A proline sits in a loop of the target, a DUF4325 domain-containing protein from Pseudomonadota, offering its small nonpolar ring at a site that also includes aromatic side chains and several arginines. Facing it is a 63-residue minibinder with three helices. All the structures here are computed, and the effects on binding are predicted from those modelled interfaces rather than measured.

Target sequence: MDVIRVVQDFHPRPAGRYPADGEGNGTTFRERFLLPALRNRTPVVVDLDGAPGYPSSFLEEAFGGLVREQVKPEVIREFLKFKYSQPGFKRYERRIWEHIDRASMVSN

Starting binder: MKNLTPKEIKYGLLIADPMYGKSKNPDEIFKEIDKLTDEEFDRIYALALKYYPEFVAIIEAAQ

Predicted complex (target, then binder):
């Protein structure tokens, strides 16, 4: 089981969708950390702590983009989990699942 | 930075403080940030990135 610490393992200021937006973009996070684990059906825990928060464009591209990359929503729900100690970060996990659900509706 | 509203300055500093990584009261900062709508947060987060050196300078001067 992989624990991916967004700040420590990827970028301290996650933002943007594409590499042109910066190194902390959602496409790079999805491709480097999420897709390898989910395509392999390997449990992955994303640790959200340490960041000031997560803009919607980053979250939509990284996580909604999983559906666009043909990862089935049921696989995402089975293998992707979140970790955070900040009570207010519950809003980011909620938004992540909303992005995934919305992308699933459009894909189907 | 001089065209930012007082709200944008206040919350830009609060968002930049954890980015800087030396916040002494991060739980209090996150509680305050939670008062923003998602749209406000996304907009002000972008401002905190755009003016990050200026916000960090203010944070350091207040230490």
């Amino acid at each position: 089981m992989d624990v991916i610490r967004v700040v420590q393992d990827f970028h301290p200021r996650p933002a943007g969708r594409y590499p042109a937006d910066g190194e902390g973009n959602g496409t790079t996070f999805r491709e480097r950390f999420l897709l390898p684990a989910l395509r392999n059906r390997t449990p992955v825990v994303v640790d959200l702590d340490g960041a000031p928060g997560y803009p919607s464009s980053f979250l939509e591209e990284a996580f909604g983009g999983l559906v666009r990359e043909q990862v089935k929503p049921e696989v995402i729900r089975e293998f992707l989990k979140f970790k955070y100690s900040q009570p207010g970060f519950k809003r980011y996990e909620r938004r992540i699942w909303e992005h995934i659900d919305r992308a699933s509706m459009v894909s189907n | 930075m001089k065209n930012l509203t007082p709200k944008e300055i206040k919350y830009g500093l609060l968002i930049a403080d954890p980015m800087y990584g030396k916040s002494k009261n991060p739980d209090e900062i996150f509680k305050e940030i939670d008062k923003l709508t998602d749209e406000e947060f996304d907009r002000i987060y972008a401002l905190a990135l755009k003016y990050y050196p200026e916000f960090v300078a203010i944070i350091e001067a207040a230490q």

Each trial changes the template, meaning the best binder so far, and is compared with it. The changed residues are always the binder's, and the residues they contact are the target's.

The first trial changes isoleucine 15 to valine and tyrosine 45 to arginine. Ile15, in the first helix, rests on the target's loop proline, Pro52. Tyr45, in the third, lies against Pro14, Pro52 and Pro55 and hydrogen-bonds to the Pro14 backbone. Predicted binding is greatly reduced, and the binder cannot be placed reliably. Arginine seems a poor match for a patch of prolines, though either change could be responsible.

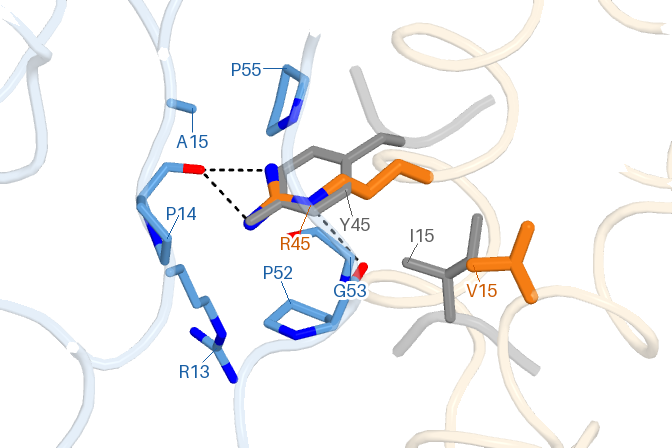
Tyrosine 45 to arginine and isoleucine 15 to valine are shown near Pro14, Pro52 and Pro55, with old side chains gray, new ones orange and target residues blue. Here and below, any dashes link polar atoms that lie close in one sampled model; the text counts only contacts that most of the models share.

Trial 2 changes only tyrosine 45 to tryptophan, putting a larger ring among the same prolines. This is a far poorer predicted binder, again with no dependable placement. Being aromatic is apparently not enough: tryptophan has a different shape and lacks tyrosine's hydroxyl.

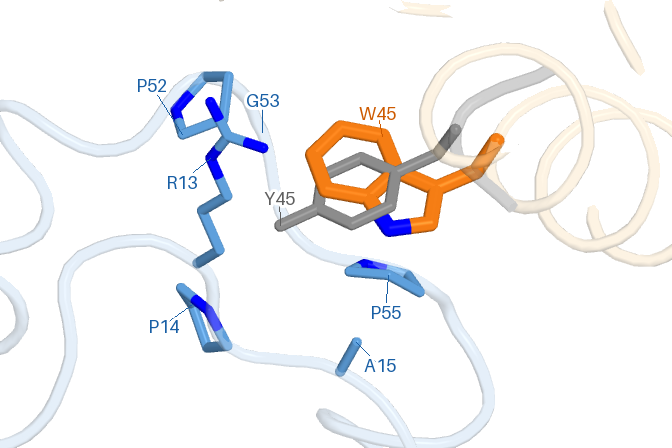
Tyrosine 45 to tryptophan is shown near target Pro14, Pro52 and Pro55.

One turn along the helix, trial 3 changes leucine 49 to alanine, shortening a side chain that leans on Arg13. The change is expected to hurt, and the binder's position becomes uncertain. Leucine probably covers the nonpolar stem of the arginine, beyond alanine's reach.

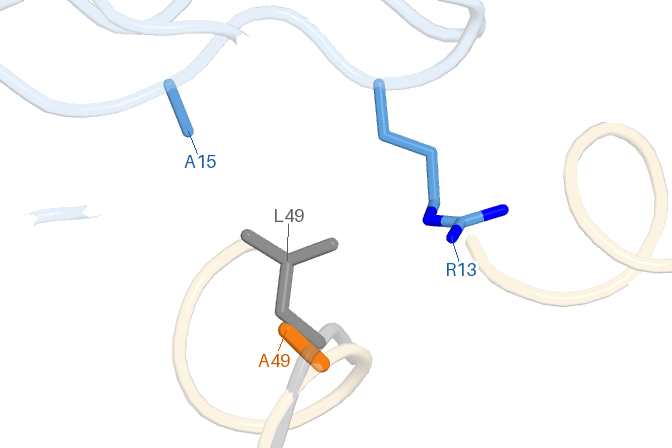
Leucine 49 to alanine is shown beside target Arg13 and Ala15.

Trial 4 changes proline 26 to isoleucine, at a spot in the second helix with no lasting target contact. Predicted binding is improved, and this becomes the template. Isoleucine makes no lasting contact either, so the contacts offer no explanation. Replacing proline, which has no backbone NH, may steady the helix.

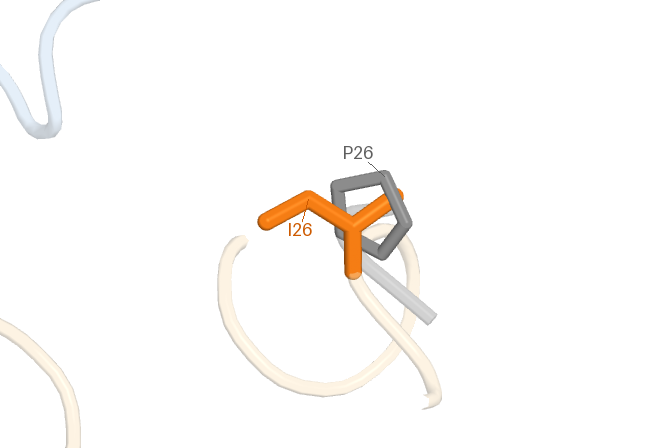
Proline 26 to isoleucine is shown with no target residue close enough to draw.

Trial 5 pairs phenylalanine 41 to methionine with tyrosine 45 to leucine. Phe41, in the third helix, nestles against Gly53, Tyr54 and Tyr92, while Tyr45 here touches Pro55 and bonds to the Pro14 backbone. Predicted binding is sharply reduced, and no trustworthy complex emerges. Leucine cannot make that bond, but the loss of either ring could matter.

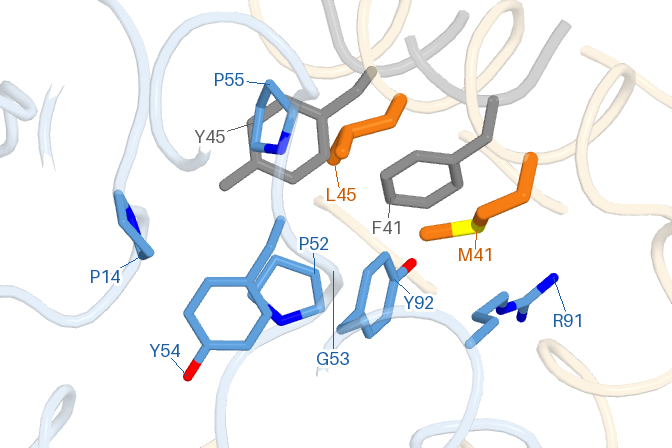
Tyrosine 45 to leucine and phenylalanine 41 to methionine appear with target Pro14, Pro55 and Tyr92.

Trial 6 changes phenylalanine 41 to tryptophan and aspartate 42 to proline. Next to Phe41 and its two target tyrosines, Asp42 touches Pro55 and Ser56, hydrogen-bonds to the Ser56 backbone and forms a salt bridge with Arg95. The pair is expected to hurt badly, leaving the new contacts unknown. Proline removes the charge and may distort the helix, while tryptophan may be too bulky.

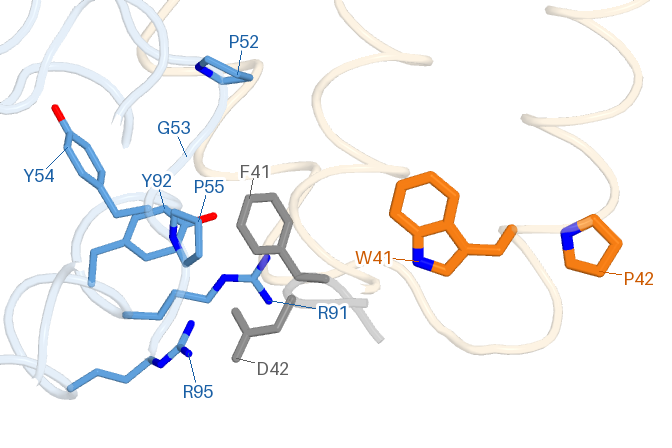
Phenylalanine 41 to tryptophan and aspartate 42 to proline are overlaid on the earlier pose, near target Pro55, Tyr92 and Arg95.

In trial 7, tyrosine 45 to lysine replaces the side chain that meets Pro14 and Pro55. The result is a much poorer predicted binder with no settled position. Lysine can donate a hydrogen bond, so the site probably needs more than that: a flat ring that both packs and holds its donor in place.

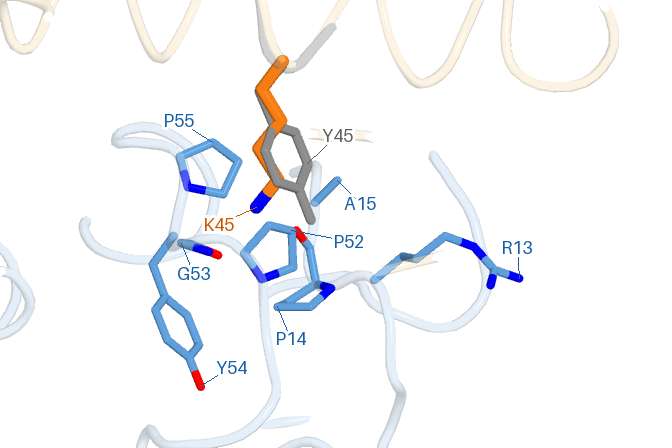
Tyrosine 45 to lysine is overlaid on the earlier pose, near target Pro14 and Pro55.

Trial 8 changes phenylalanine 30 to tyrosine in the second helix, where the ring contacts Pro52, Gln86 and Phe89. This is a better predicted binder and is carried forward. Tyr30 keeps those partners, touches Ala51 and hydrogen-bonds to its backbone. Elsewhere, binder Phe41 reaches target Pro52, and binder Tyr52 reaches target Arg13. The added hydroxyl likely anchors the ring without sacrificing its packing.

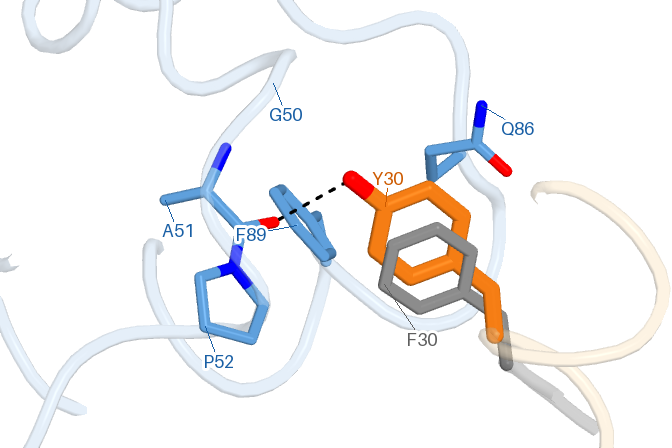
Phenylalanine 30 to tyrosine is shown among target Ala51, Pro52, Gln86 and Phe89.

Trial 9 combines methionine 19 to serine with aspartate 38 to glutamine. Met19, in the first helix, spans Arg13 and Pro52, and Asp38, in the third, forms salt bridges with Arg91, Arg94 and Arg95. Predicted binding is greatly reduced, with no reliable arrangement of the two proteins. Lost nonpolar surface and lost charge are both plausible causes.

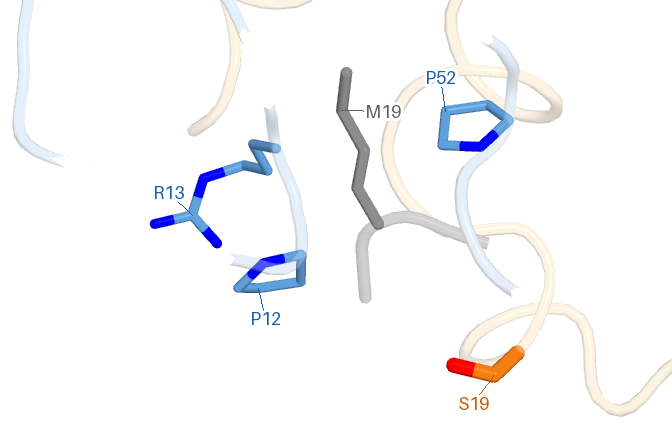
Methionine 19 to serine is overlaid on the earlier pose, near target Arg13 and Pro52.

Trial 10 changes the binder's tyrosine 52 to tryptophan, where the third helix meets Arg13. This is expected to hurt. Tryptophan still lies against Arg13, but binder Pro18 loses touch with target Pro52, suggesting that the larger ring shifts the fit elsewhere.

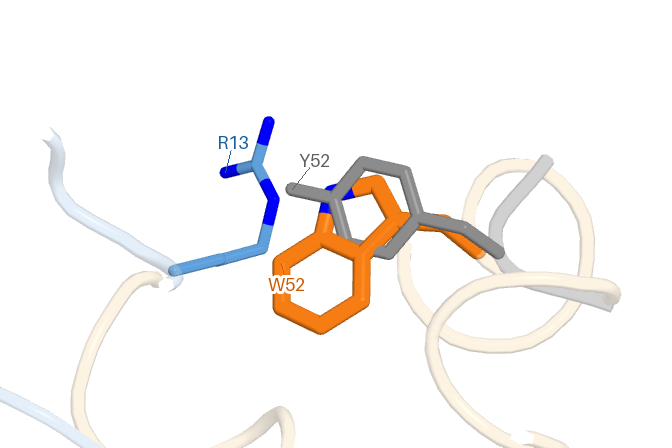
Tyrosine 52 to tryptophan is shown beside target Arg13.

Trial 11 changes proline 18 to leucine and aspartate 34 to alanine. Pro18, in the first helix, contacts Pro52, while Asp34, in the second, only grazes Gly88 and Arg91 in this template. Predicted binding is improved, and both changes are kept. Leu18 and Ala34 have the same partners as before. The backbone of binder Ile33 gains a hydrogen bond to Arg91 and binder Tyr45 reaches Gly53, although binder Ile15 and Phe41 leave Pro52 and binder Tyr52 leaves Arg13. Leucine may suit the helix better than proline, but neither change can be credited alone.

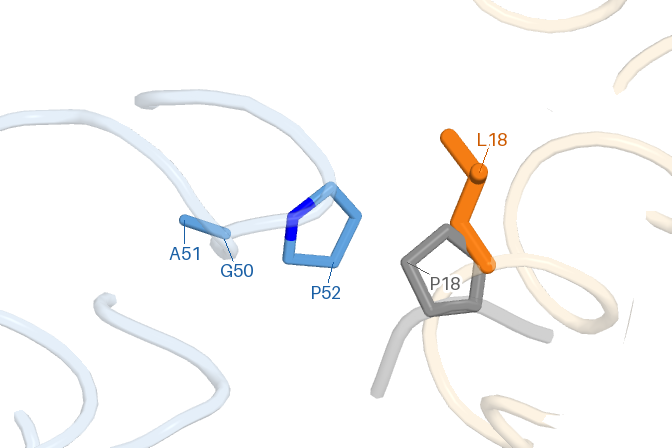
Proline 18 to leucine is shown near target Gly50, Ala51 and Pro52.

Trial 12 changes aspartate 38 to threonine and phenylalanine 41 to methionine. Asp38 pairs with Arg91 and Arg95, and Phe41 sits against Gly53, Tyr54 and Tyr92. Predicted binding is essentially unchanged, so the template stays. Threonine touches and hydrogen-bonds to Arg95, while methionine only brushes Pro52, Gly53 and Tyr92. The binder loses its backbone bonds to Arg91, but its Asp27 and Tyr30 reach Pro87, and Tyr30 replaces Asp27 in bonding to Gln86. These gains may offset the losses.

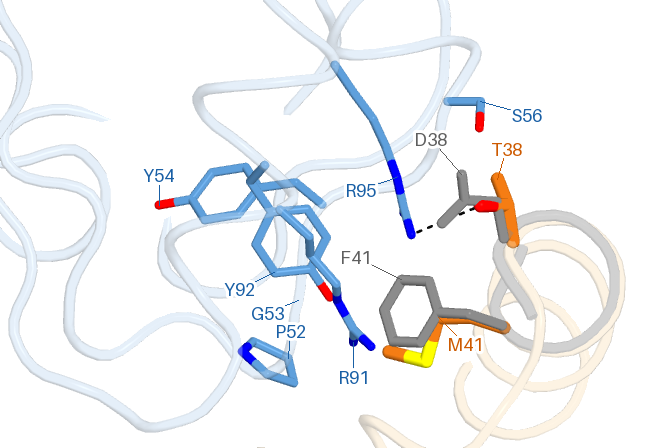
Phenylalanine 41 to methionine and aspartate 38 to threonine appear with target Arg91, Tyr92 and Arg95.

Trial 13 changes isoleucine 33 to glutamine, at a second-helix residue that bonds to Arg91 through its backbone. The variant is a far poorer predicted binder. Yet glutamine keeps that bond and adds others, to Tyr92 and the Pro52 backbone. Meanwhile, binder Met19 loses Pro52, binder Asp27 loses Gln86 and binder Asp42 loses Pro55. The new bonds may not repay the cost of burying a polar group and disturbing the surrounding fit.

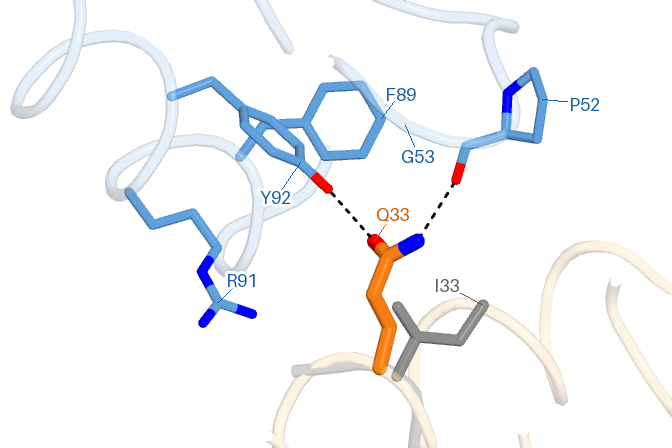
Isoleucine 33 to glutamine is shown among target Pro52, Arg91 and Tyr92.

Trial 14 changes tyrosine 30 to histidine, replacing the side chain bonded to the Ala51 backbone. Predicted binding is reduced. Histidine still touches Pro52, Gln86 and Phe89 but misses that bond, probably because it is shorter. Binder Ile33 also loses its bond to Arg91, and binder Phe41 its contact with Tyr54.

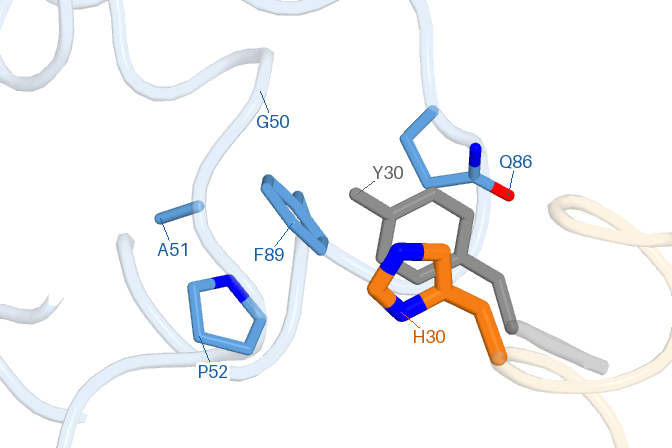
Tyrosine 30 to histidine is shown among target Ala51, Pro52, Gln86 and Phe89.

Trial 15 joins isoleucine 33 to alanine with aspartate 42 to leucine. Ile33 makes the backbone bond to Arg91, and Asp42 engages Pro55, Ser56 and Arg95. Together they are expected to hurt severely, and the modelled complex is too uncertain to read. Leucine cannot replace aspartate's polar bonds, and alanine may leave a cavity.

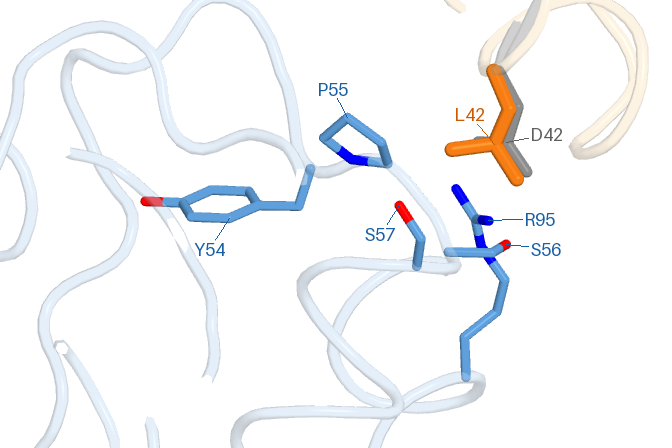
Aspartate 42 to leucine is overlaid on the earlier pose, near target Pro55, Ser56 and Arg95.

Trial 16 returns to the contact with Arg13, changing leucine 49 to methionine. Predicted binding is about the same, and the template keeps leucine. Methionine settles against Ala15 instead. Considering the alanine variant too, this position seems to need nonpolar reach more than one particular partner.

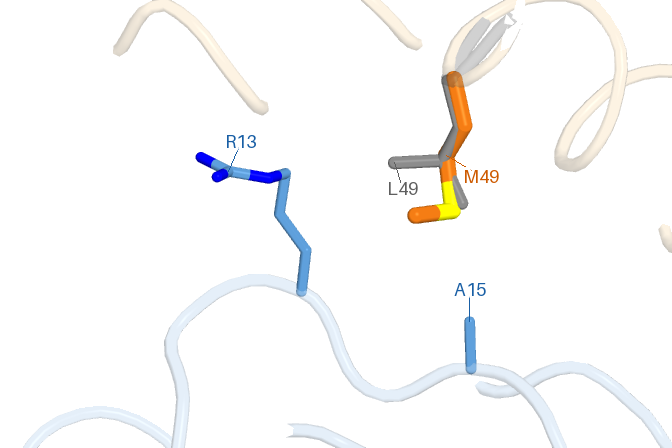
Leucine 49 to methionine is shown beside target Arg13 and Ala15.

Trial 17 changes phenylalanine 41 to threonine, at the contact with Gly53, Tyr54 and Tyr92. Predicted binding is greatly reduced. Threonine merely skims Arg91, Tyr92 and Arg95. Binder Asp38 loses its salt bridge to Arg91 and binder Asp27 its bond to Gln86, though binder Tyr30 and Lys31 reach Pro87. Threonine is probably too short for a space that phenylalanine fills and methionine may partly occupy.

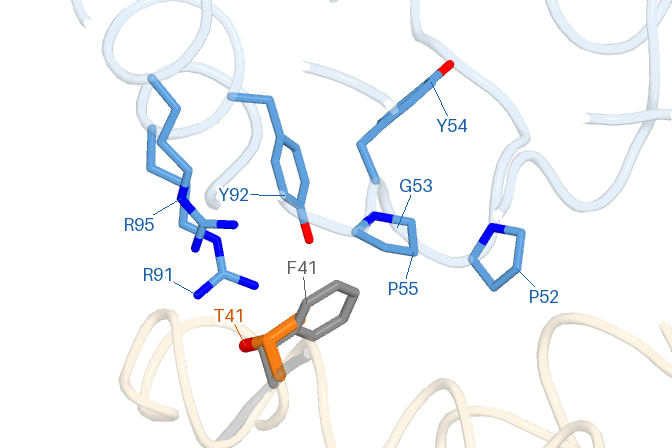
Phenylalanine 41 to threonine is shown near target Gly53, Tyr54 and Tyr92.

Trial 18 changes aspartate 27 to asparagine in the second helix, where the acid hydrogen-bonds to Gln86. Predicted binding is effectively unchanged, and the change is not kept. Asparagine makes the same contact, so the charge appears unnecessary.

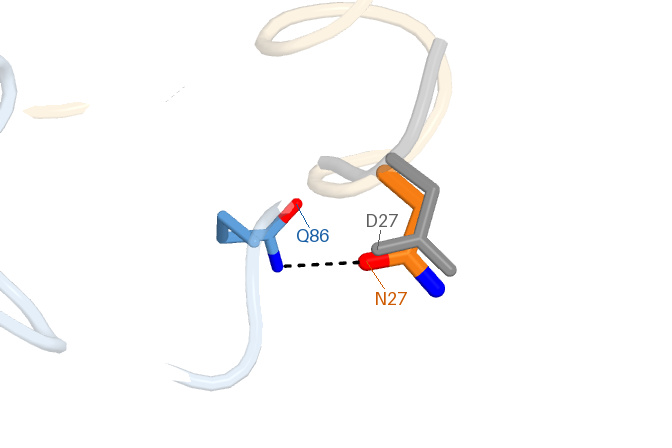
Aspartate 27 to asparagine is shown beside target Gln86.

Trial 19 combines tyrosine 30 to histidine with alanine 34 to serine. Tyr30 bonds to the Ala51 backbone, and Ala34 lightly touches Gly88 and Arg91. This is a poorer predicted binder. Histidine retains the ring's packing without the bond, and serine just grazes Arg91. Since histidine alone also reduces predicted binding, it is the likelier cause.

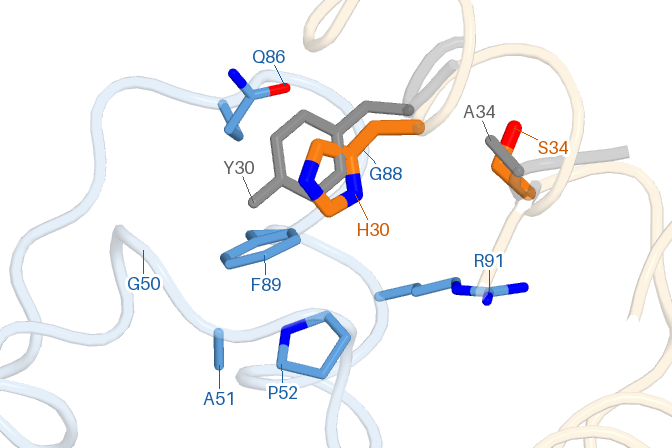
Tyrosine 30 to histidine and alanine 34 to serine appear with target Ala51, Pro52, Phe89 and Arg91.

The best design of the series is the template from trial 11, a far better predicted binder than the start, with a confidently modelled interface. It carries proline 18 to leucine, proline 26 to isoleucine, phenylalanine 30 to tyrosine and aspartate 34 to alanine.

Final binder: MKNLTPKEIKYGLLIADLMYGKSKNIDEIYKEIAKLTDEEFDRIYALALKYYPEFVAIIEAAQ

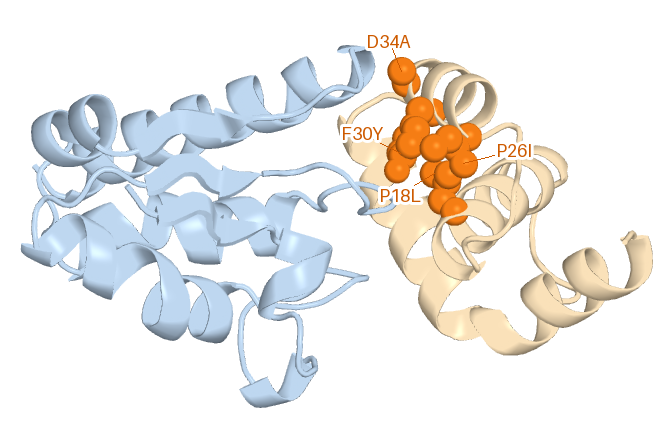
The final complex shows the target in pale blue and the binder in pale orange, with side chains that differ from the start as orange spheres.

Against this target, the predictions favor two binder tyrosines that combine ring packing with a hydrogen bond to the target's backbone: Tyr45 at Pro14 and Tyr30 at Ala51. Around them they favor substantial nonpolar side chains, with phenylalanine at 41, isoleucine at 33 and leucine or methionine at 49. Binder Leu18 and Met19 cover target Pro52, and binder Asp38 and Asp42 complement the arginine-bearing helix. Those four positions are changed only in pairs, so their needs are less certain, and one pairing tolerates threonine at 38 with methionine at 41. Either aspartate or asparagine serves at 27.

The predictions argue against replacing Tyr45, putting histidine at 30, using a small side chain at 41 or 49, or placing tryptophan at 52. They also lean against prolines in the binder's helices, and strongly disfavor glutamine at 33, whose extra hydrogen bonds come with lost contacts elsewhere.